# Reading a nanobody interface, substitution by substitution

A tryptophan on a β-strand offers a binder the broadest ring system of any side chain. One sits in the site studied here, on an ABM domain-containing protein from a Dehalococcoidia bacterium.

The target sequence: MPTTLWRLKVAADKQAEFERLTSQLVRDVAENEPESIFEYRRGVEDPLTYVLFLSFDDEQAFQRYSTADYHTGASGQIMECLAEAPVPDELERF

The starting nanobody, our first running best: QVQLQESGGGLVQPGGSLRLSCAASGTTYKILLLGWYRQAPGKERELVASITRNGLINYAESVEGRFTISRDNVKNTLYLQMNSLKPEDTAMYYCRDIIFGSWGQGTQVTVSS

All structures and outcomes here are computed, not measured. Numbering runs sequentially along each chain, without an antibody scheme. Substitutions are always in the binder, and the residues they contact belong to the target.

## 1. R96N and I99D

In the binder's CDR3, Arg96 forms a salt bridge with target Glu90, and Ile99 rests against Trp6. If we can afford only improvements, does R96N with I99D qualify? It doesn't; predicted binding falls sharply.

No reliable binding position emerges. Asparagine lacks arginine's charge and reach, while aspartate brings charge to a formerly nonpolar contact, so either could be responsible.

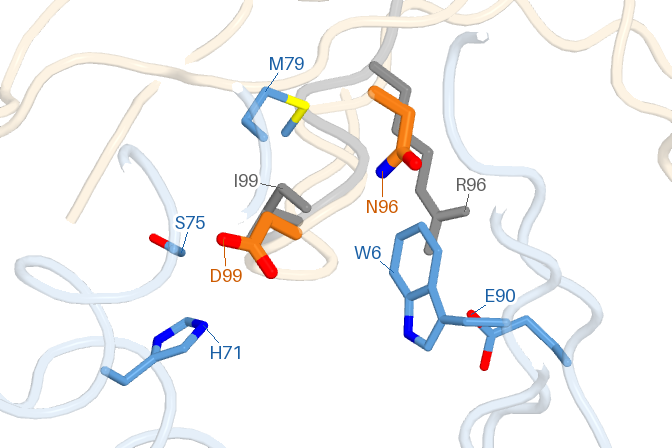
R96N and I99D near target Trp6 and Glu90, with old side chains gray, new ones orange and target residues blue. Throughout, dashed lines are the polar contacts of just the one model drawn; the text goes by what most predictions agree on, which may be fewer bonds.

## 2. R96F

Is R96F alone, replacing Glu90's partner with an aromatic ring, likely to be harmful? Yes, the predicted loss is large.

Again the binder's placement is uncertain. Phenylalanine cannot pair with a carboxylate, and its rigid bulk may also fit poorly here.

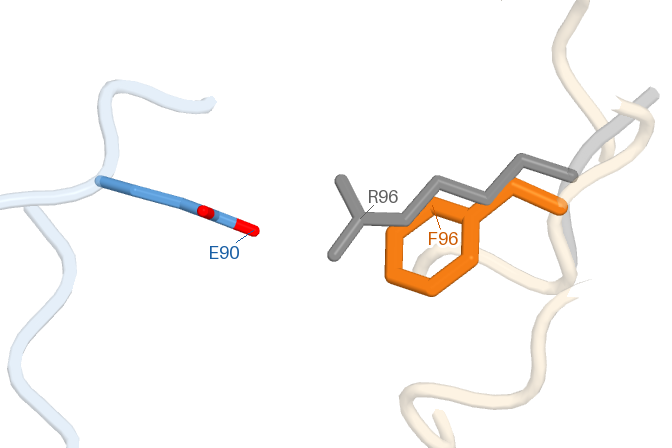
R96F beside target Glu90.

## 3. R96H and F100L

Arg96 pairs with Glu90, while CDR3's Phe100 lies against the target's helical Ser66 and Thr67. Does R96H with F100L gain or lose affinity? Neither; predicted affinity is about conserved.

His96 makes no lasting contact, and Leu100 keeps only Ser66. Binder Tyr29 picks up Thr72, while binder Asn58 releases Ala85. The salt bridge is apparently dispensable in some settings, though the contacts don't explain why.

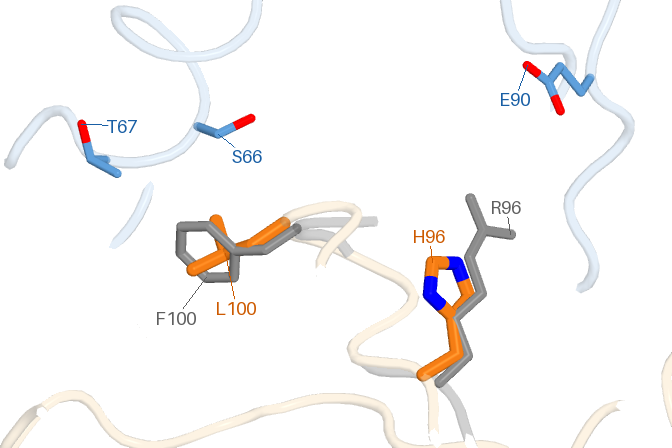
R96H and F100L with target Ser66, Thr67 and Glu90.

## 4. G101N

Gly101, in CDR3, has no steady partner. Does G101N earn a place on our budget? It doesn't; predicted binding is flat.

Asn101 reaches Phe62, but binder Asn58 loses its packing against Ala85. The gain and loss may simply cancel.

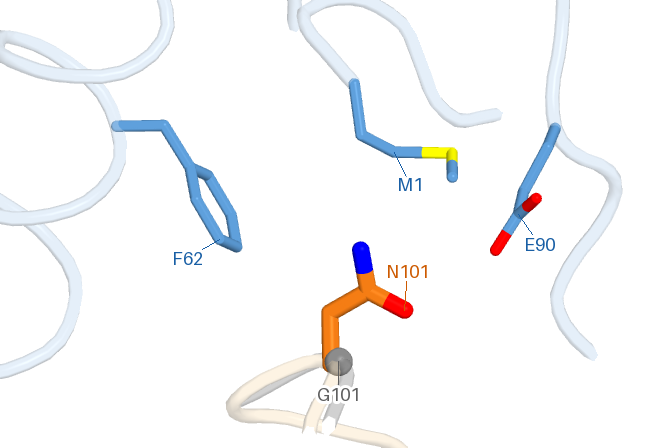
G101N near target Phe62 and Glu90.

## 5. R53Y and F100R

Arg53 in CDR2 has no regular contact, and Phe100 touches Ser66 and Thr67. Would R53Y with F100R do harm? No, the predicted benefit is large, and this variant becomes the running best.

Arg100 keeps Thr67 and hydrogen-bonds through its own backbone to Gln63, while binder Asn58 leaves Ala85. A flexible, polar side chain plausibly suits this polar helix surface. Tyr53 finds no steady partner but could act indirectly, so the credit stays shared.

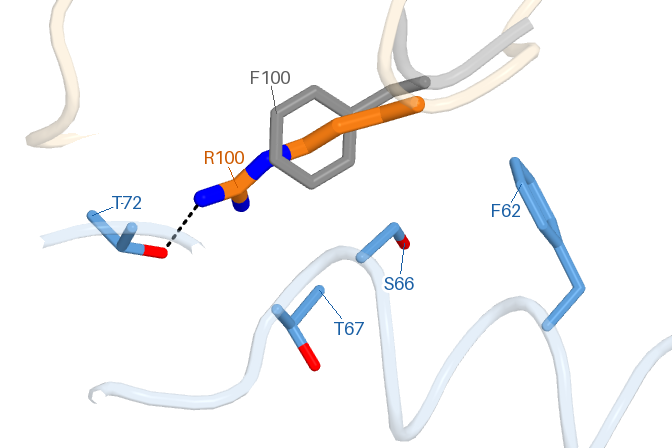
F100R with target Phe62, Ser66, Thr67 and Thr72.

## 6. S50F and I99T

CDR2's Ser50 only grazes Ala85 and Pro86, and Ile99 sits against Trp6. Which way does affinity move with S50F and I99T? It drops steeply in the prediction.

Phe50 meets Pro86 and Pro88, but Thr99 leaves Trp6 and merely brushes Phe62, Ser66 and His71. The binder shifts, and its Leu33, Thr52 and Ile98 lose contacts. The added ring may push it aside, or the smaller, more polar threonine may weaken its hold.

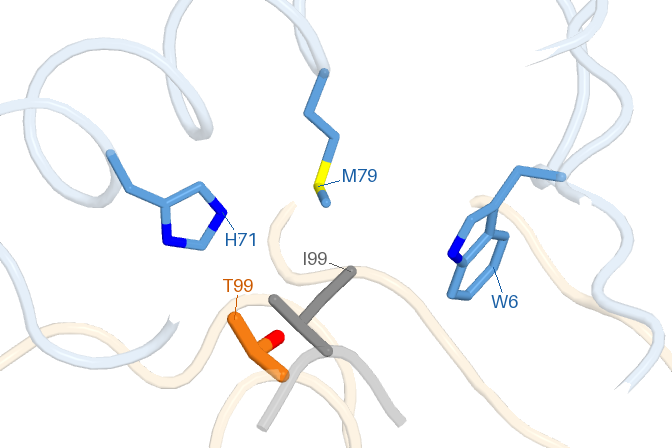
I99T with target Trp6, His71 and Met79.

## 7. T52N and R100F

Thr52 in CDR2 touches Met79 and Ala85, while Arg100 engages Gln63 and Thr67. Is T52N with R100F worth paying for? No; predicted binding is far weaker.

The binder has no dependable placement. Asparagine may suit those nonpolar neighbors less than threonine with its methyl group. Restoring Phe100 could also cost something, although the starting design docked with it.

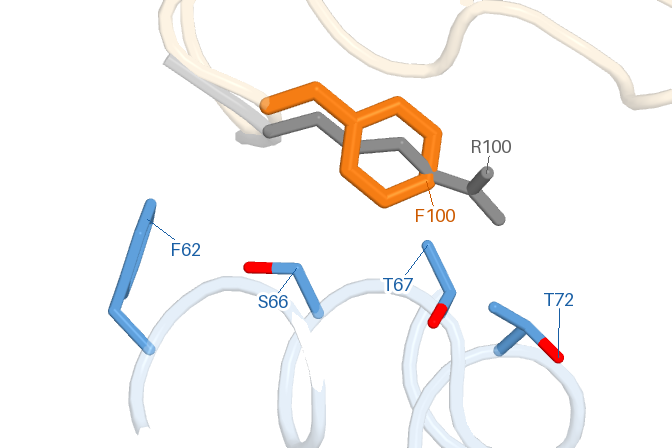
R100F with target Phe62, Ser66, Thr67 and Thr72.

## 8. I57M and G101Q

CDR2's Ile57 skims Ala85, and Gly101 has no lasting contact. Should we expect harm from I57M with G101Q? No, the pair is predicted to be neutral.

Met57 stays just as marginal. Gln101 hydrogen-bonds to Thr4 and touches Phe62, and binder Arg100 adds a bond to Ser66's backbone. These bonds may only repay the cost of displacing water.

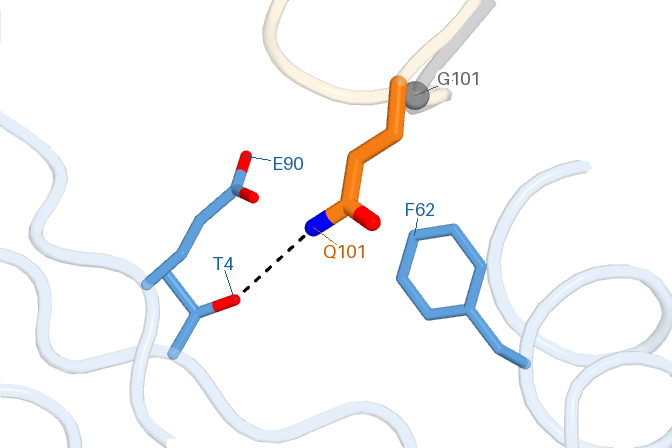
G101Q with target Thr4, Phe62 and Glu90.

## 9. L33I and L56V

CDR1's Leu33 lies against Trp6 and Pro86, and CDR2's Leu56 covers the target loop from Leu82 to Ala85. Is affinity gained or lost with L33I and L56V? Much of it is predicted to be lost.

No convincing complex forms. Both replacements remain hydrophobic but branch next to the backbone, so shape may be the problem, at either position or both.

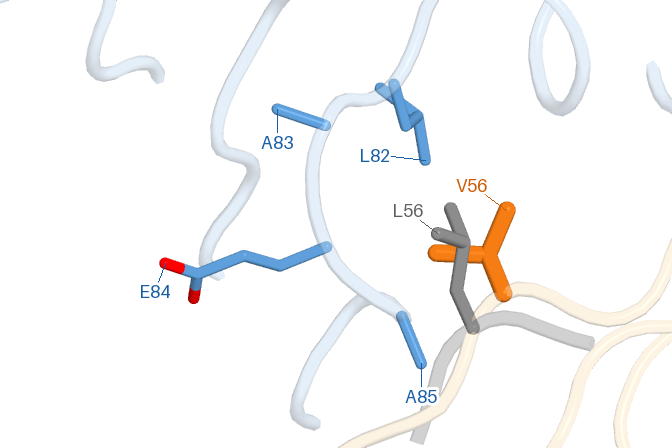
L56V beside target Leu82, Ala83, Glu84 and Ala85.

## 10. L32E and G101N

Leu32 in CDR1 rests on the helix at Ser75 and Gly76, while Gly101 is unengaged. Does L32E with G101N make the cut? It does; predicted binding rises, giving a new running best.

Glu32 hydrogen-bonds to Ser75 and lies against it and Met79, whereas Asn101 only brushes Phe62. Binder Tyr29 gains Thr67, and Arg100 engages Ser66. A carboxylate suits a serine hydroxyl, and G101N was neutral earlier, so Glu32 is the likelier contributor, though it is never tested alone.

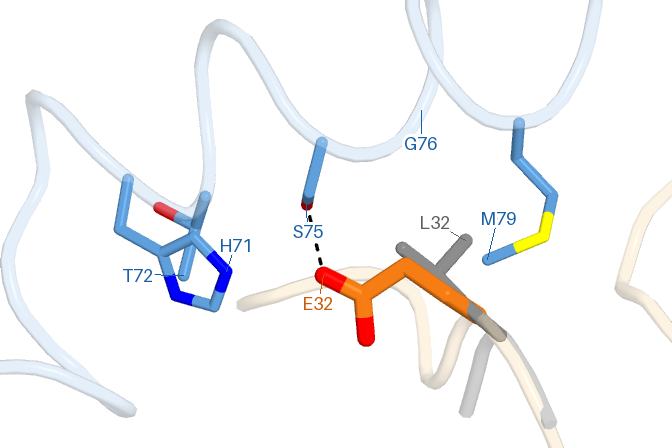
L32E near target Ser75, Gly76 and Met79.

## 11. R96Y and R100K

Arg96 holds Glu90, and Arg100 contacts Gln63, Ser66 and Thr67. Is R96Y with R100K likely to hurt? Yes, the modelled loss is large.

Tyr96 hardly reaches Glu90. Lys100 preserves the hydrogen bonds but loses Thr67. Binder Asn101 settles against Phe62, while Tyr29 leaves the helix and Glu32 loses its bond. The resemblance to R96F casts suspicion on tyrosine without clearing lysine.

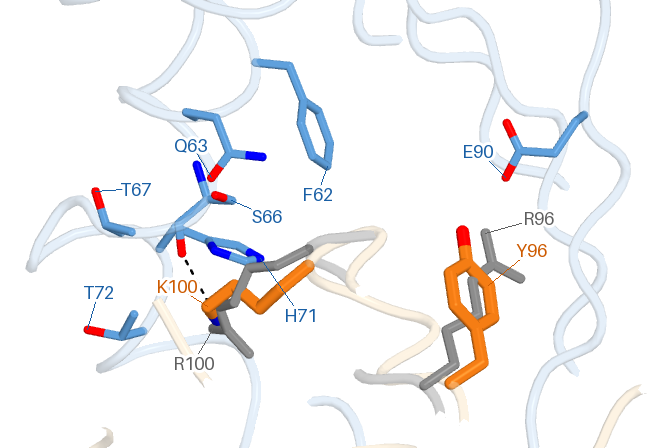
R96Y and R100K with target Gln63, Ser66, Thr67 and Glu90.

## 12. L33G

L33G removes the side chain touching Trp6 and Pro86. Does affinity rise or fall? Neither; the computed affinity holds roughly steady.

Gly33 has no steady contact, and the binder shifts. Its framework Leu47 meets Pro88, Ile99 meets Ser75 and Arg100 meets Thr72, while Tyr29's contacts and Glu32's bond disappear. Repositioning seems to compensate for the missing leucine.

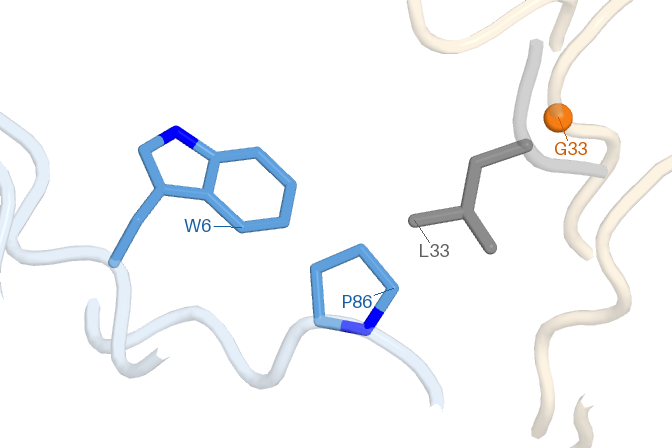
L33G beside target Trp6 and Pro86.

## 13. I98F

CDR3's Ile98 leans on Trp6. Does I98F justify the expense? It does; predicted binding goes up, and the variant becomes the running best.

Phe98 keeps Trp6, probably offering its rings a broader nonpolar surface. Binder Leu47 gains Pro88 and Ile99 gains His71 and Thr72, although Tyr29's contacts and Glu32's hydrogen bond go. This substitution earns the credit alone, but may work partly by reseating its neighbors.

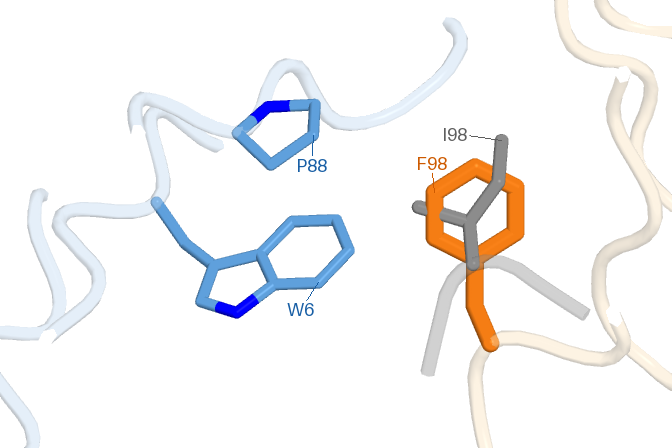
I98F with target Trp6 and Pro88.

## 14. I57F and N101Y

Ile57 grazes Ala85, while Asn101 now touches Phe62 and hydrogen-bonds to Gln63. Are I57F and N101Y likely to be damaging? Yes, predicted binding suffers badly.

Phe57 remains peripheral. Tyr101 trades the Gln63 bond for one to Trp6 and contacts Phe62 and Ser66. Binder Thr52 gains Ala85, but Leu47 loses Pro88, Leu56 loses Ala85 and Ile99 loses His71. Added bulk at either position may disturb the wider fit.

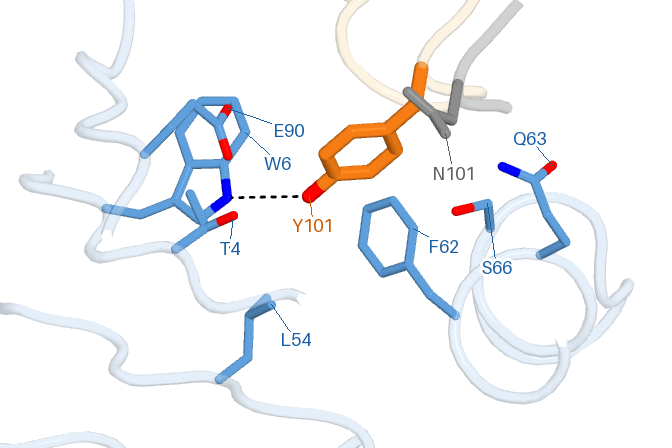
N101Y with target Trp6, Phe62, Gln63 and Ser66.

## 15. R96S

R96S gives Glu90's partner a small polar side chain. Is affinity gained or lost? It is predicted to decline.

Ser96 makes no steady contact. Binder Phe98 loses Trp6, Leu47 loses Pro88 and Ile99 loses His71, despite renewed helix contacts from Tyr29 and Glu32. Arginine may therefore help position CDR3 as well as supply charge.

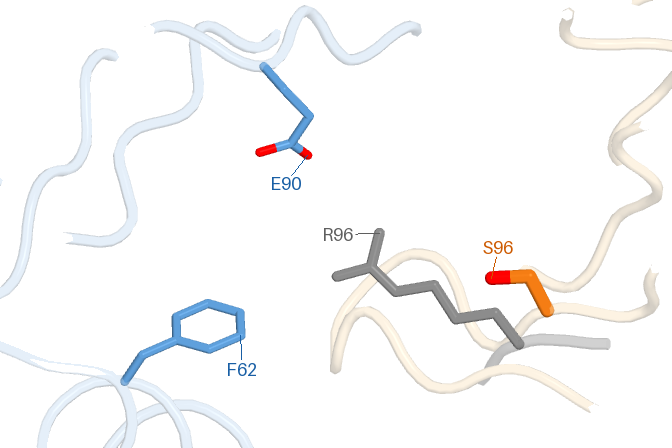
R96S near target Phe62 and Glu90.

## 16. L56Y and F98L

Leu56 spans Leu82 to Ala85, and Phe98 sits against Trp6. Can our budget justify L56Y with F98L? It can't; predicted binding is essentially unchanged.

Tyr56 keeps the loop except Leu82, and Leu98 keeps Trp6. Binder Glu32 regains its Ser75 bond and touches Gly76, and Thr52 meets Ala85. These gains may offset losing the Arg96 salt bridge and Ile99's contacts with His71 and Thr72.

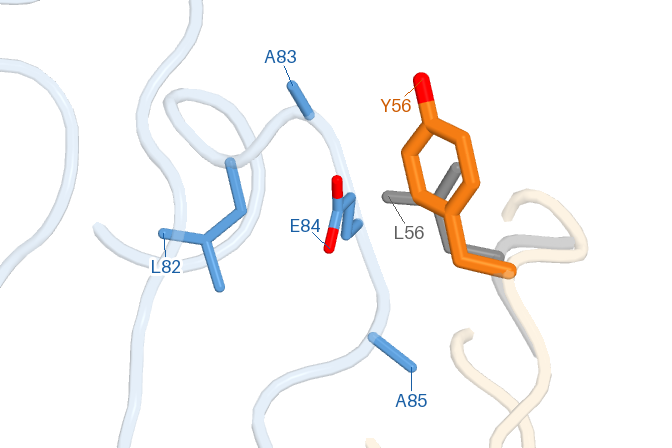
L56Y beside target Leu82, Ala83, Glu84 and Ala85.

## What the target asks of a binder

The overall best is variant 13, carrying L32E, R53Y, I98F, F100R and G101N. It has a confidently modelled interface and is predicted to bind far better than the start.

Its sequence: QVQLQESGGGLVQPGGSLRLSCAASGTTYKIELLGWYRQAPGKERELVASITYNGLINYAESVEGRFTISRDNVKNTLYLQMNSLKPEDTAMYYCRDFIRNSWGQGTQVTVSS

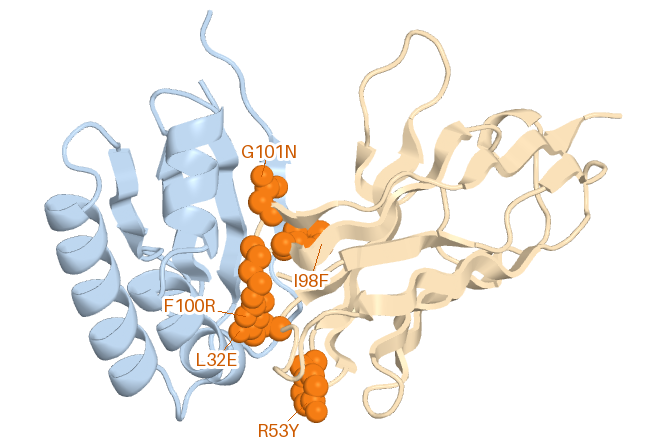
The final complex, with the target pale blue, the binder pale orange and side chains that differ from the start as orange spheres.

Against the target's strands, the predictions favor nonpolar cover for Trp6, with phenylalanine preferred over isoleucine at binder position 98. Leu33 adds to that cover, though it can be spared, and Leu47 meets Pro88. Arginine at 96 is the safest partner for Glu90, even though some variants break even without the salt bridge.

Along the helices, the favored design is more polar: Glu32 against Ser75, Arg100 and Asn101 bonding to Gln63, and nonpolar Ile99 against His71, Thr72 and Ser75. On the Leu82–Ala85 loop, it keeps leucine at 56, with tyrosine tolerated in one pairing. Tyr53 belongs to a strongly favored pair, but its role is unexplained.

The predictions argue most directly against phenylalanine or serine at 96. From paired substitutions only, they also caution against asparagine or tyrosine at 96, polar residues at 99, asparagine at 52, β-branching at 33 or 56, and aromatic bulk at 50, 57 or 101. Throughout, they favor judging a new contact by what the rest of the interface gives up for it.